The target is the sulfur relay protein TusB from Shewanella.

Target sequence: MILHHFQTSLCSDNAFTAALPLIANEDYLLLSSDALYGLLNPTVQSKLVGYAVYVLAQDCEALGLTEKLSDYTALDYAGFVQLTLKSDKVITW

Starting antibody Fv, numbered sequentially along each chain: VH: EVQLVESGGGLVKPGGSLKLSCAASGFKPKAPYESWVRQSPEKRLEWVATIQRANDKRYYPDSVKGRFTISRDNAKNTLYLQMSSLRSDDTAIYYCTRSTDSIFTFLYWGQGTILTVSS VL: DIVVTQSPKFMSTSAGDRVSITCKARQDVRVLLNWYQQKPGQSPKLLIYRASNRNTGVPDRFTGSGSGTDFTLTISSVQSEDVADYFCQQDRTNSYTFGAGTKLELK

Predicted structure:
């Protein structure tokens, strides 16, 4: 079980497209920073259906996205730590 | 103040079915994990179902897999456990539990509802 | 499933004593081990999460320690209200498992 951490734009970076085939059903996805804007894009939304997608609450708040992303499960820093501890390894894309 | 209240327990014959409910009040609507944990007459604790909110995935131990189904109604903030093909070793107190966004384990517990499976 | 084995099964002690309960996991669970207290007639309550973090309202006399496979719950000075069953539980995987429990009694 792997935690996939995205911090950069999902639309302008090939990392997201390259990562998708490598993400298993049981893996976790955590979006922070500029990656959060990608969740507003319907194409990105459709590609993420069925994955366990988490958003970092502090980054959502800092970017003014808390309400727009309220359908996603938000974690604080302690929750991020726990998600990391449950994972065998972390891949940052 | 937060509260979880289970209901729907009772006496059921082997092979029977029953649906448990857990009403949540005072909680934010979204917890990462919501679960059912049972306690046998011998006081053994056993986890029996979890729903992971992020992707709506459901997890079960082998002892109940295929017989129990966890579900939720977001509008009512209510968690359910549908049980079928009940056996005498399913006799237990059933607790509803809920996590937070920083404590993923069984943080909040209801008072429990009793299921007895007997001839 | 990751089996967790708890010892002792029973503990009879005097008020003011220091007691320890151990929990051993068959596989590495890092720090993802929790402790619960269940007083007679009550639901279980989370006591310690992630090996060593006290839940809100838990007295300082309760201390969790360990990592990997070996974990300890210590009560530094047992009080009468500490008479309870104690359970460890791992959440390293999404197939959670509990120890068999330890019953703490006062003499």
């Amino acid at each position: 079980m792997i935690l996939h951490h995205f911090q950069t734009s999902l639309c302008s970076d090939n990392a997201f497209t390259a990562a998708l085939p490598l993400i298993a059903n049981e893996d976790y996805l955590l979006l922070s920073s500029d990656a959060l804007y990608g969740l507003l894009n319907p194409t990105v939304q459709s590609k993420l259906v069925g994955y366990a997608v988490y958003v970092l609450a502090q980054d959502c708040e800092a970017l003014g996205l808390t309400e727009k992303l309220s359908d996603y499960t938000a974690l604080d820093y302690a929750g991020f730590v726990q998600l990391t501890l449950k994972s065998d390894k972390v891949i940052t894309w | 103040e937060v509260q979880l209240v289970e209901s729907g327990g009772g006496l059921v014959k082997p092979g029977g079915s029953l649906k448990l409910s857990c009403a949540a009040s005072g909680f934010k609507p979204k917890a990462p994990y919501e679960s059912w944990v049972r306690q046998s007459p011998e006081k053994r604790l056993e986890w029996v179902a979890t729903i992971q909110r992020a992707n709506d995935k459901r997890y079960y131990p082998d002892s109940v897999k295929g017989r129990f189904t966890i579900s939720r109604d977001n509008a009512k903030n209510t968690l359910y456990l549908q049980m079928s093909s009940l056996r005498s070793d399913d006799t237990a107190i059933y607790y509803c539990t809920r996590s937070t966004d920083s404590i993923f384990t069984f943080l909040y517990w209801g008072q429990g509802t009793i299921l007895t499976v007997s001839s | 499933d990751i089996v967790v084995t708890q010892s002792p099964k029973f503990m009879s002690t005097s008020a003011g004593d220091r007691v320890s309960i151990t929990c051993k996991a068959r596989q590495d669970v890092r720090v993802l081990l929790n402790w619960y207290q269940q007083k007679p007639g009550q639901s279980p309550k989370l006591l310690i999460y992630r090996a060593s973090n006290r839940n809100t309202g838990v007295p300082d006399r309760f201390t969790g320690s360990g990592s990997g496979t070996d974990f300890t719950l210590t009560i530094s000075s047992v009080q009468s209200e500490d008479v309870a069953d104690y359970f460890c539980q791992q959440d390293r995987t999404n197939s959670y498992t509990f120890g068999a429990g330890t019953k703490l009694e006062l003499k």

All structures and binding effects here are model predictions, so experiments might tell a different story.

The first mutant, VH Gln52→Glu/Lys57→Arg, was predicted to bind better than the starting design. Both positions are in CDR-H2. Gln52 had only grazed target Tyr28, Ala52 and Tyr54, whereas Glu52 packed against Tyr28 and hydrogen-bonded to it, a natural pairing of a carboxylate with a tyrosine hydroxyl. Arg57 kept the lysine's hydrogen bond to the backbone of target Asn25 and added packing against that residue. VH Tyr33 also gained a hydrogen bond to target Tyr28, and VH Lys30 settled against target Asp71. The two substitutions were made together, so neither can be credited alone. Both were carried forward in what became the current lead.

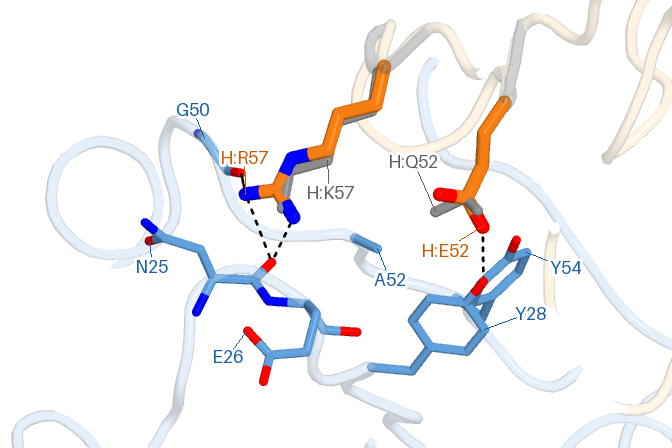
VH Gln52→Glu/Lys57→Arg near target Asn25, Tyr28, Ala52 and Tyr54, with old side chains in gray, new ones in orange and target residues in blue. Here and below, any dashes link polar atoms that lie close in one sampled model; the text counts only contacts that most of the models share.

VH Asp101→Glu, in CDR-H3, was expected to be a stronger binder than the current lead. The aspartate had packed on target Leu75 with its negative charge close to target Asp76. Glutamate did not remove that like-charge pairing, but it packed on both residues and formed a backbone-to-backbone hydrogen bond with Asp76. Next door, VH Ser102 gained its own hydrogen bond to target Asp76. The benefit probably came from better seating of the CDR-H3 backbone against this target loop. Glu101 was kept.

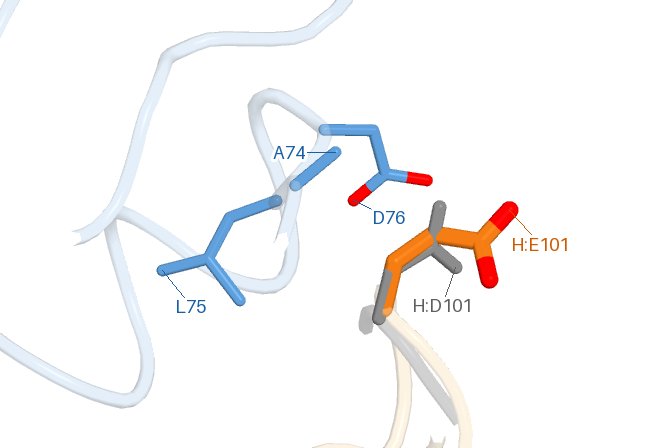
VH Asp101→Glu beside target Ala74, Leu75 and Asp76.

Predicted binding improved again with VH Phe104→Leu. This CDR-H3 phenylalanine had lain across target Leu75 and the helix residues Gly79, Gln82 and Leu83. Leucine gave up Leu83, retained the other three and added a hydrogen bond from its backbone to Gln82. Around it, VH Pro32 picked up target Leu75 and VH Glu101 shifted its packing from target Asp76 to Ala74, while the hydrogen bonds from VH Tyr33 to target Tyr28 and from the VL Asp91 backbone to target Lys86 were lost. A smaller hydrophobic side chain may have let the loop fit more closely against the helix. Leu104 joined the current lead.

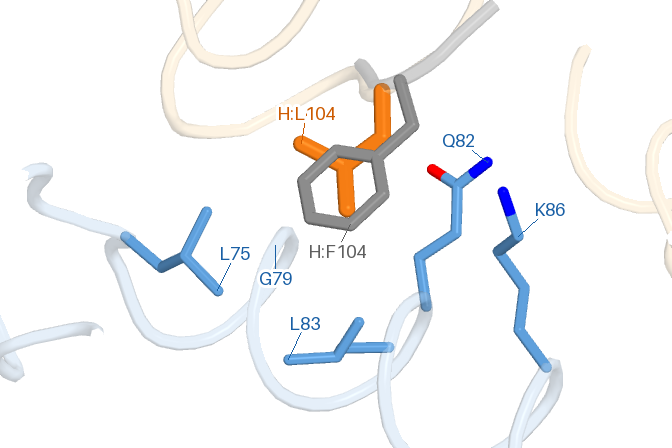
VH Phe104→Leu with target Leu75, Gly79, Gln82, Leu83 and Lys86.

VH Tyr59→Asp was predicted to bind about as well as the current lead. The CDR-H2 tyrosine had only brushed target Tyr28, and the aspartate made no consistent contact with the target. There was apparently little to lose at this peripheral position, even when an aromatic ring became a small acid. The substitution was not kept.

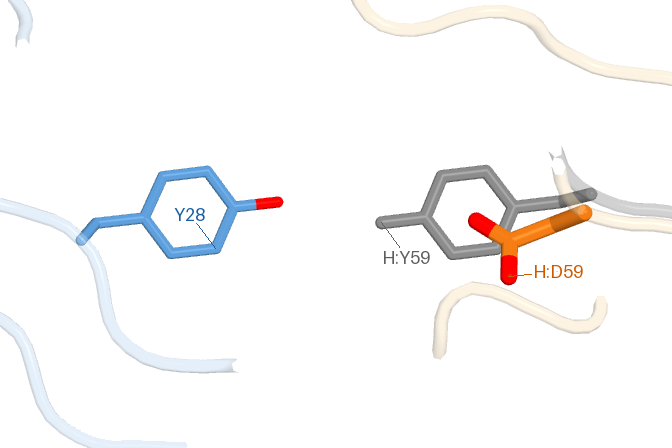
VH Tyr59→Asp near target Tyr28.

In CDR-L1, VL Val31→Thr left predicted binding essentially unchanged. The two side chains have similar shapes, and each made only glancing contact with target Leu85. Other contacts shuffled: VL Leu32 gained packing on target Gln82, VL Arg50 moved from Gln82 to Leu85, VL Asn94 gained a hydrogen bond to target Tyr28, and VH Lys30 lost one to the backbone of target Ser70. These changes seem to have balanced out, and Val31 stayed.

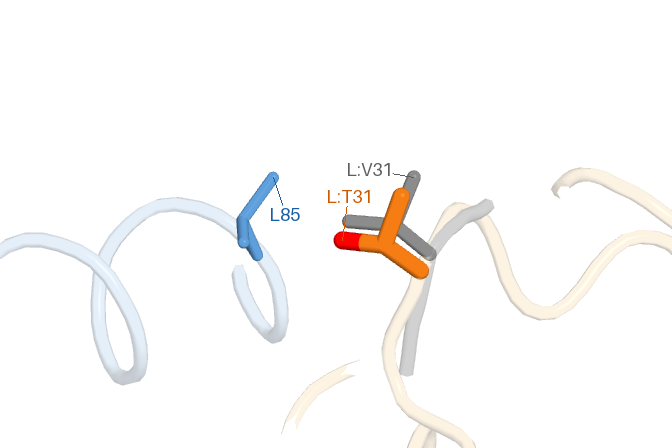
VL Val31→Thr next to target Leu85.

The double mutant VH Ile103→Ala/VL Arg50→Lys was expected to be neither stronger nor weaker. In CDR-H3, Ala103 packed on target Gln82, which the isoleucine had hardly reached. In CDR-L2, Lys50 replaced the arginine's packing on that glutamine with a hydrogen bond and also leaned on target Leu85. Against this, VH Glu101 lost a backbone hydrogen bond with target Gly79 and moved up against the like-charged Asp76, VH Ser102 lost its bond to Asp76, and VH Lys30 lost its bond to target Ser70. Gains and losses may have cancelled, though the separate effects of the substitutions are unknown. Neither was adopted.

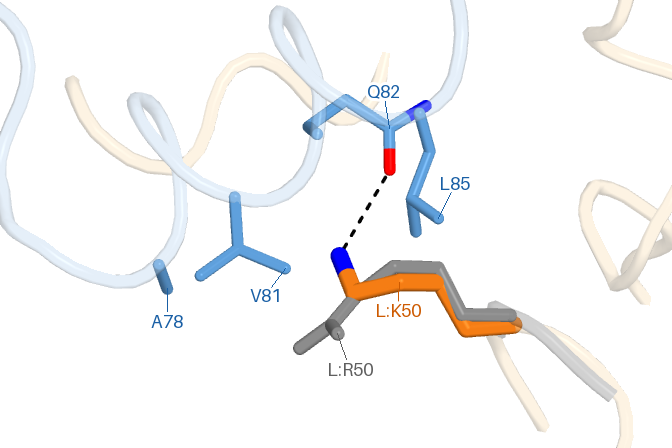
VL Arg50→Lys with target Ala78, Val81, Gln82 and Leu85.

With VL Val31→Trp, predicted binding again stayed about level. The large indole packed on target Leu85 where valine had only skimmed it. As in the threonine mutant, VL Arg50 moved from target Gln82 to Leu85 and VH Lys30 lost its bond to target Ser70. Since valine, threonine and tryptophan all fared alike, this position probably had room to spare and contributed little. The current lead was unchanged.

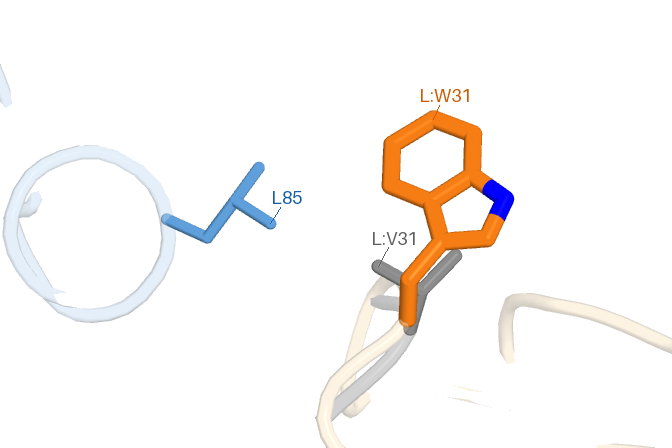
VL Val31→Trp alongside target Leu85.

VL Arg50→His made no appreciable difference to predicted binding. Histidine packed on target Gln82 as arginine had. VH Ser102 gained a backbone hydrogen bond to that glutamine and VH Leu104 reached target Leu83. Meanwhile, VL Asp91 exchanged its bond to target Gln82 for a backbone bond to Lys86, and VL Asn94 lost its bond to Lys86. The result suggested that position 50 did not need a long, positively charged side chain, but it offered no advantage, so Arg50 remained.

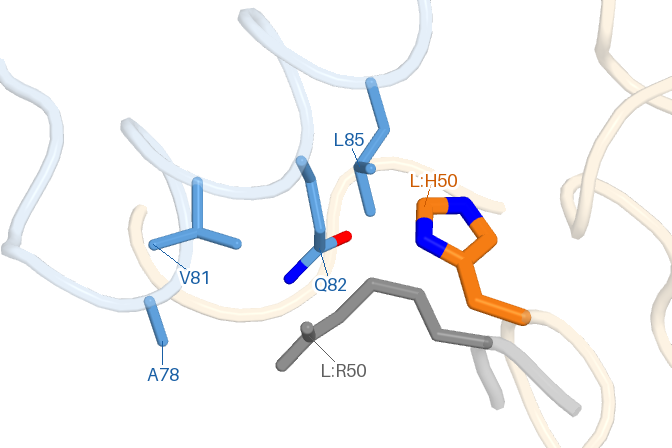
VL Arg50→His facing target Ala78, Val81, Gln82 and Leu85.

VH Ala54→Gln, in CDR-H2, was predicted to bind worse. The alanine's methyl group had rested on target Ala52 and Tyr54. Glutamine kept those contacts, extended to Val53, Tyr72 and Thr73, and hydrogen-bonded to both the backbone and side chain of Thr73. VH Tyr33 and Arg57 also gained hydrogen bonds, but VH Glu52 lost its bond to target Tyr54. The added contacts do not explain the decline. One possibility is that the site was too snug to take a longer side chain without disturbing the loop. Ala54 was retained.

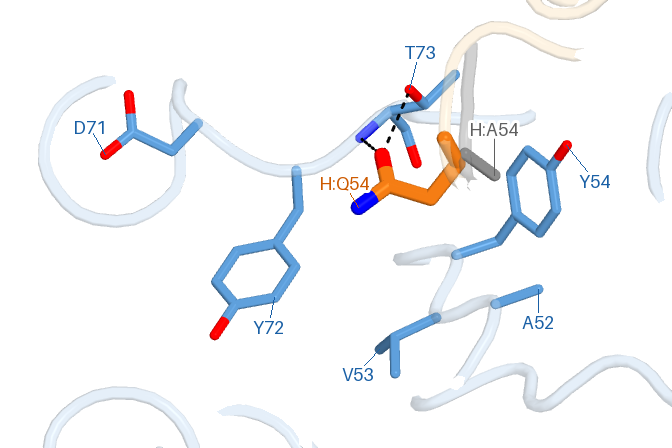
VH Ala54→Gln among target Ala52, Val53, Tyr54, Tyr72 and Thr73.

One residue along, VH Asn55→Gly was expected to be a stronger binder. The asparagine had packed on target Ala52, while glycine made only faint contact with Tyr51 and Ala52. The gains appeared at VH Arg57, which now packed on target Glu26 and hydrogen-bonded to the backbones of both Glu26 and Asp27. Glycine can adopt backbone angles that are difficult for most residues, so it may have relaxed the CDR-H2 turn and let the arginine engage more of the target loop. Gly55 became part of the current lead.

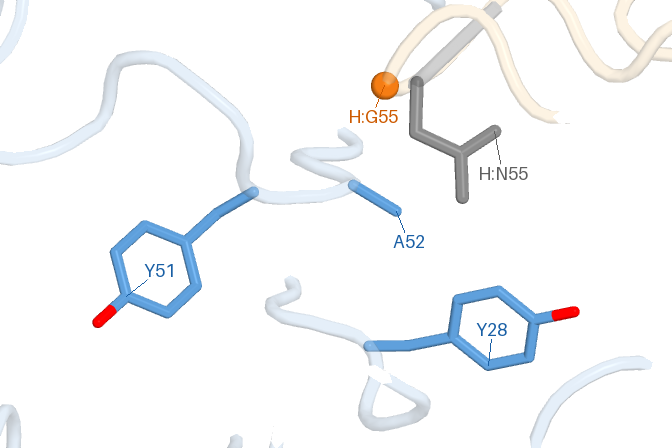
VH Asn55→Gly near target Tyr28, Tyr51 and Ala52.

VH Glu101→Leu was predicted to bind much like the current lead. Glutamate had packed on target Ala74 and Leu75, leucine packed on Leu75 and Asp76, and both made the backbone-to-backbone hydrogen bond with Asp76. Removing the charge therefore brought no clear benefit. This fitted the idea that what mattered was the backbone pairing, which the original aspartate had lacked. Glu101 stayed in place.

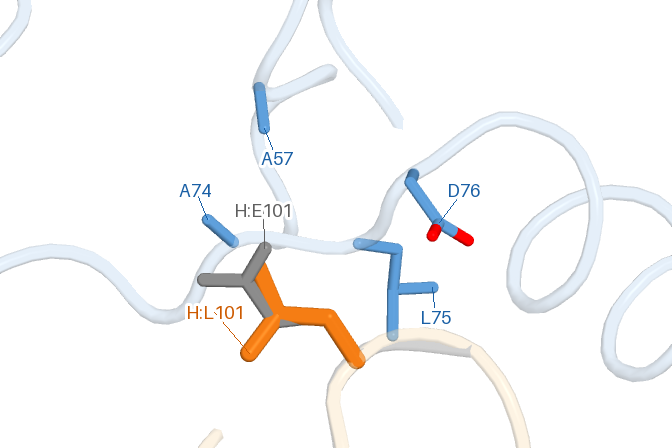
VH Glu101→Leu beside target Ala74, Leu75 and Asp76.

A weaker binder was expected from VL Leu32→Trp. This CDR-L1 position met the same target helix residues before and after: Gln82, Leu85 and Lys86. Its surroundings changed, however. VL Arg30 lost a hydrogen bond to the backbone of target Ser87, VL Asp91 traded its bond to target Gln82 for a backbone bond to Lys86, VH Leu104 came off target Gly79, and VH Glu101 moved close to the like-charged target Asp76. The bulky ring probably displaced its neighbors without reaching anything new, and it was not carried forward.

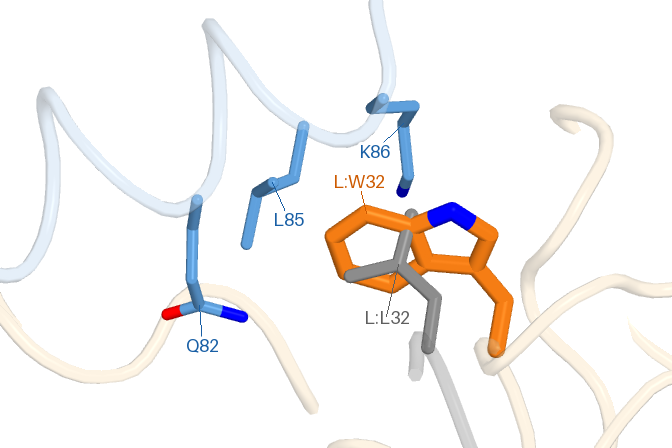
VL Leu32→Trp against target Gln82, Leu85 and Lys86.

VH Ala54→Met was predicted to bind far worse. Like glutamine, methionine reached beyond target Ala52 and Tyr54 to Val53, Tyr72 and Thr73, but it made no hydrogen bonds there. Although VH Tyr33 gained a bond to target Tyr28, VH Pro32 lost its packing on target Leu75 and VL Leu32 lost its packing on target Gln82. Losses in both chains suggested that the extra bulk had shifted the whole Fv. The current lead kept its alanine.

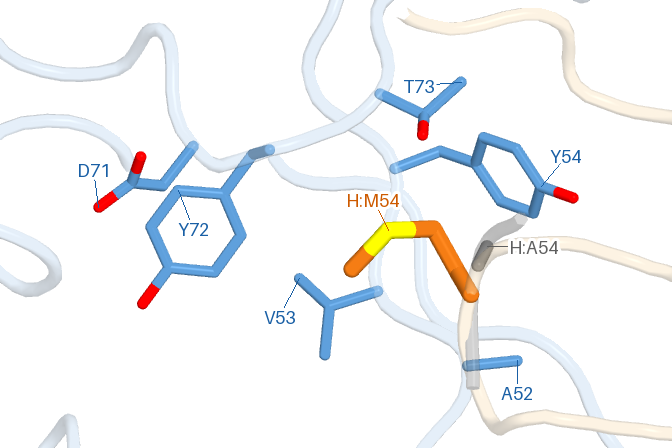
VH Ala54→Met with target Ala52, Val53, Tyr54, Tyr72 and Thr73.

Predicted binding also fell with VH Pro32→Leu, in CDR-H1. Leucine preserved the proline's packing on target Thr73 and Leu75 and added Tyr54, but VH Lys30 lost its salt bridge with target Asp71. Proline restricts the backbone, and it may have held the loop in a shape that positioned that lysine. The substitution was dropped.

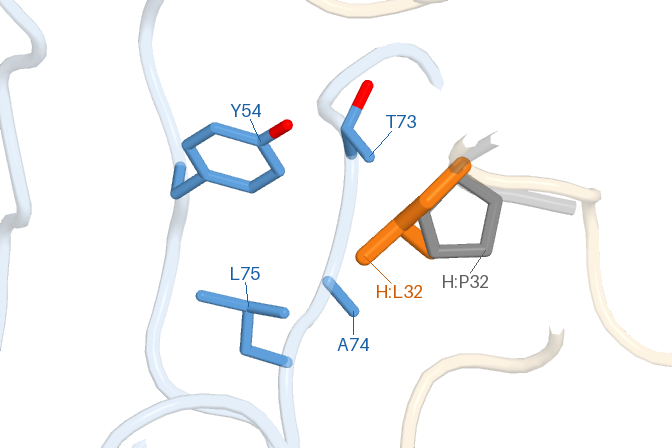
VH Pro32→Leu near target Tyr54, Thr73, Ala74 and Leu75.

VH Ala54→Gly was expected to be a weaker binder. Without the methyl group, packing on target Ala52 and Tyr54 disappeared, replaced by hydrogen bonds from the glycine backbone to Val53 and Tyr54. VH Glu52 lost its bond to target Tyr28. VH Lys30 gave up its Ser70 bond and Asp71 salt bridge, instead bonding to the backbone of target Asp71 and packing on Asp71 and Thr73. The methyl seems to have filled a small space and kept the neighboring contacts aligned, so Ala54 stayed.

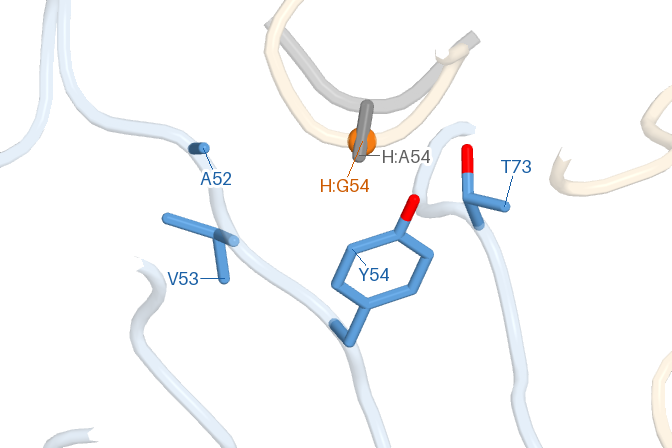
VH Ala54→Gly beside target Ala52, Val53, Tyr54 and Thr73.

For VH Ala54→Phe, the prediction was much worse binding. The ring lost alanine's contacts with target Ala52 and Tyr54 and packed only on Thr73. Also gone were the VH Lys30 salt bridge with target Asp71, the VH Glu52 bond to target Tyr54 and the VL Leu32 packing on target Gln82. It was not kept. Taken together, the four replacements pointed to a site sized for a methyl group, which glycine underfilled and the others overfilled.

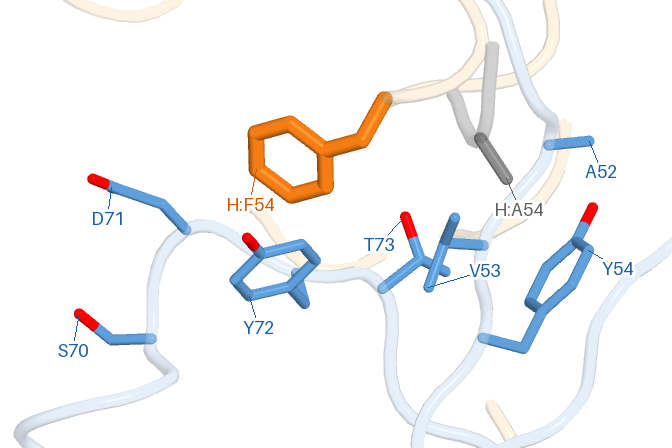
VH Ala54→Phe with target Ala52, Tyr54, Asp71 and Thr73.

The best design overall carried VH Gln52→Glu/Asn55→Gly/Lys57→Arg/Asp101→Glu/Phe104→Leu, with VL unchanged. It was predicted to bind far better than the starting design, and its interface was modelled with confidence.

Final sequence: VH: EVQLVESGGGLVKPGGSLKLSCAASGFKPKAPYESWVRQSPEKRLEWVATIERAGDRRYYPDSVKGRFTISRDNAKNTLYLQMSSLRSDDTAIYYCTRSTESILTFLYWGQGTILTVSS VL: DIVVTQSPKFMSTSAGDRVSITCKARQDVRVLLNWYQQKPGQSPKLLIYRASNRNTGVPDRFTGSGSGTDFTLTISSVQSEDVADYFCQQDRTNSYTFGAGTKLELK

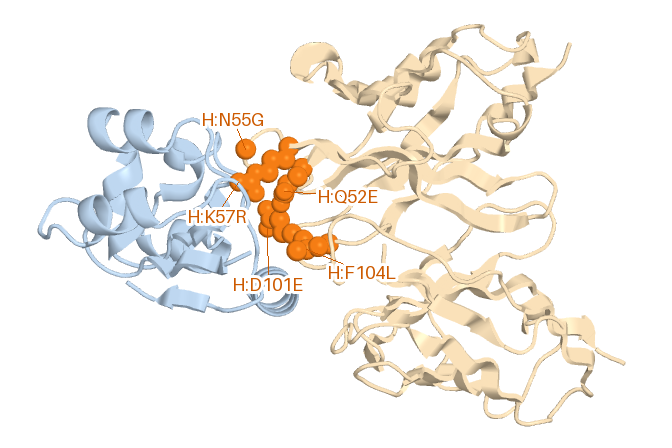
The whole final complex, with the target in pale blue, the binder in pale orange and side chains that differ from the start as orange spheres.

Against this target, the predictions favor a CDR-H2 with alanine at VH 54 to fit target Ala52 and Tyr54, followed by glycine at VH 55. They also favor the pairing of VH Glu52, which bonded to target Tyr28 and Tyr54, with VH Arg57, which gripped the backbone from target Asn25 to Asp27. Nearby, VH Pro32 packed on target Thr73 and Leu75, while VH Lys30 and Arg53 supplied polar contacts around target Asp71.

In CDR-H3, the preference is for glutamate or leucine at VH 101, pairing backbones with target Asp76 while VH Ser102 bonds to the same residue, and for leucine over phenylalanine at VH 104. Along the target helix, leucine at VL 32 suited Gln82, Leu85 and Lys86. VL Arg30, Asp91, Arg92 and Asn94 provided the surrounding hydrogen bonds, with Arg92 also forming a salt bridge to target Asp88, although none of these four was varied. VH 59, VL 31 and VL 50 tolerated the changes tried without a predicted gain. The predictions argue against enlarging or removing the VH Ala54 side chain, replacing VH Pro32 with leucine, or putting tryptophan at VL 32, even where the new residue touches more of the target.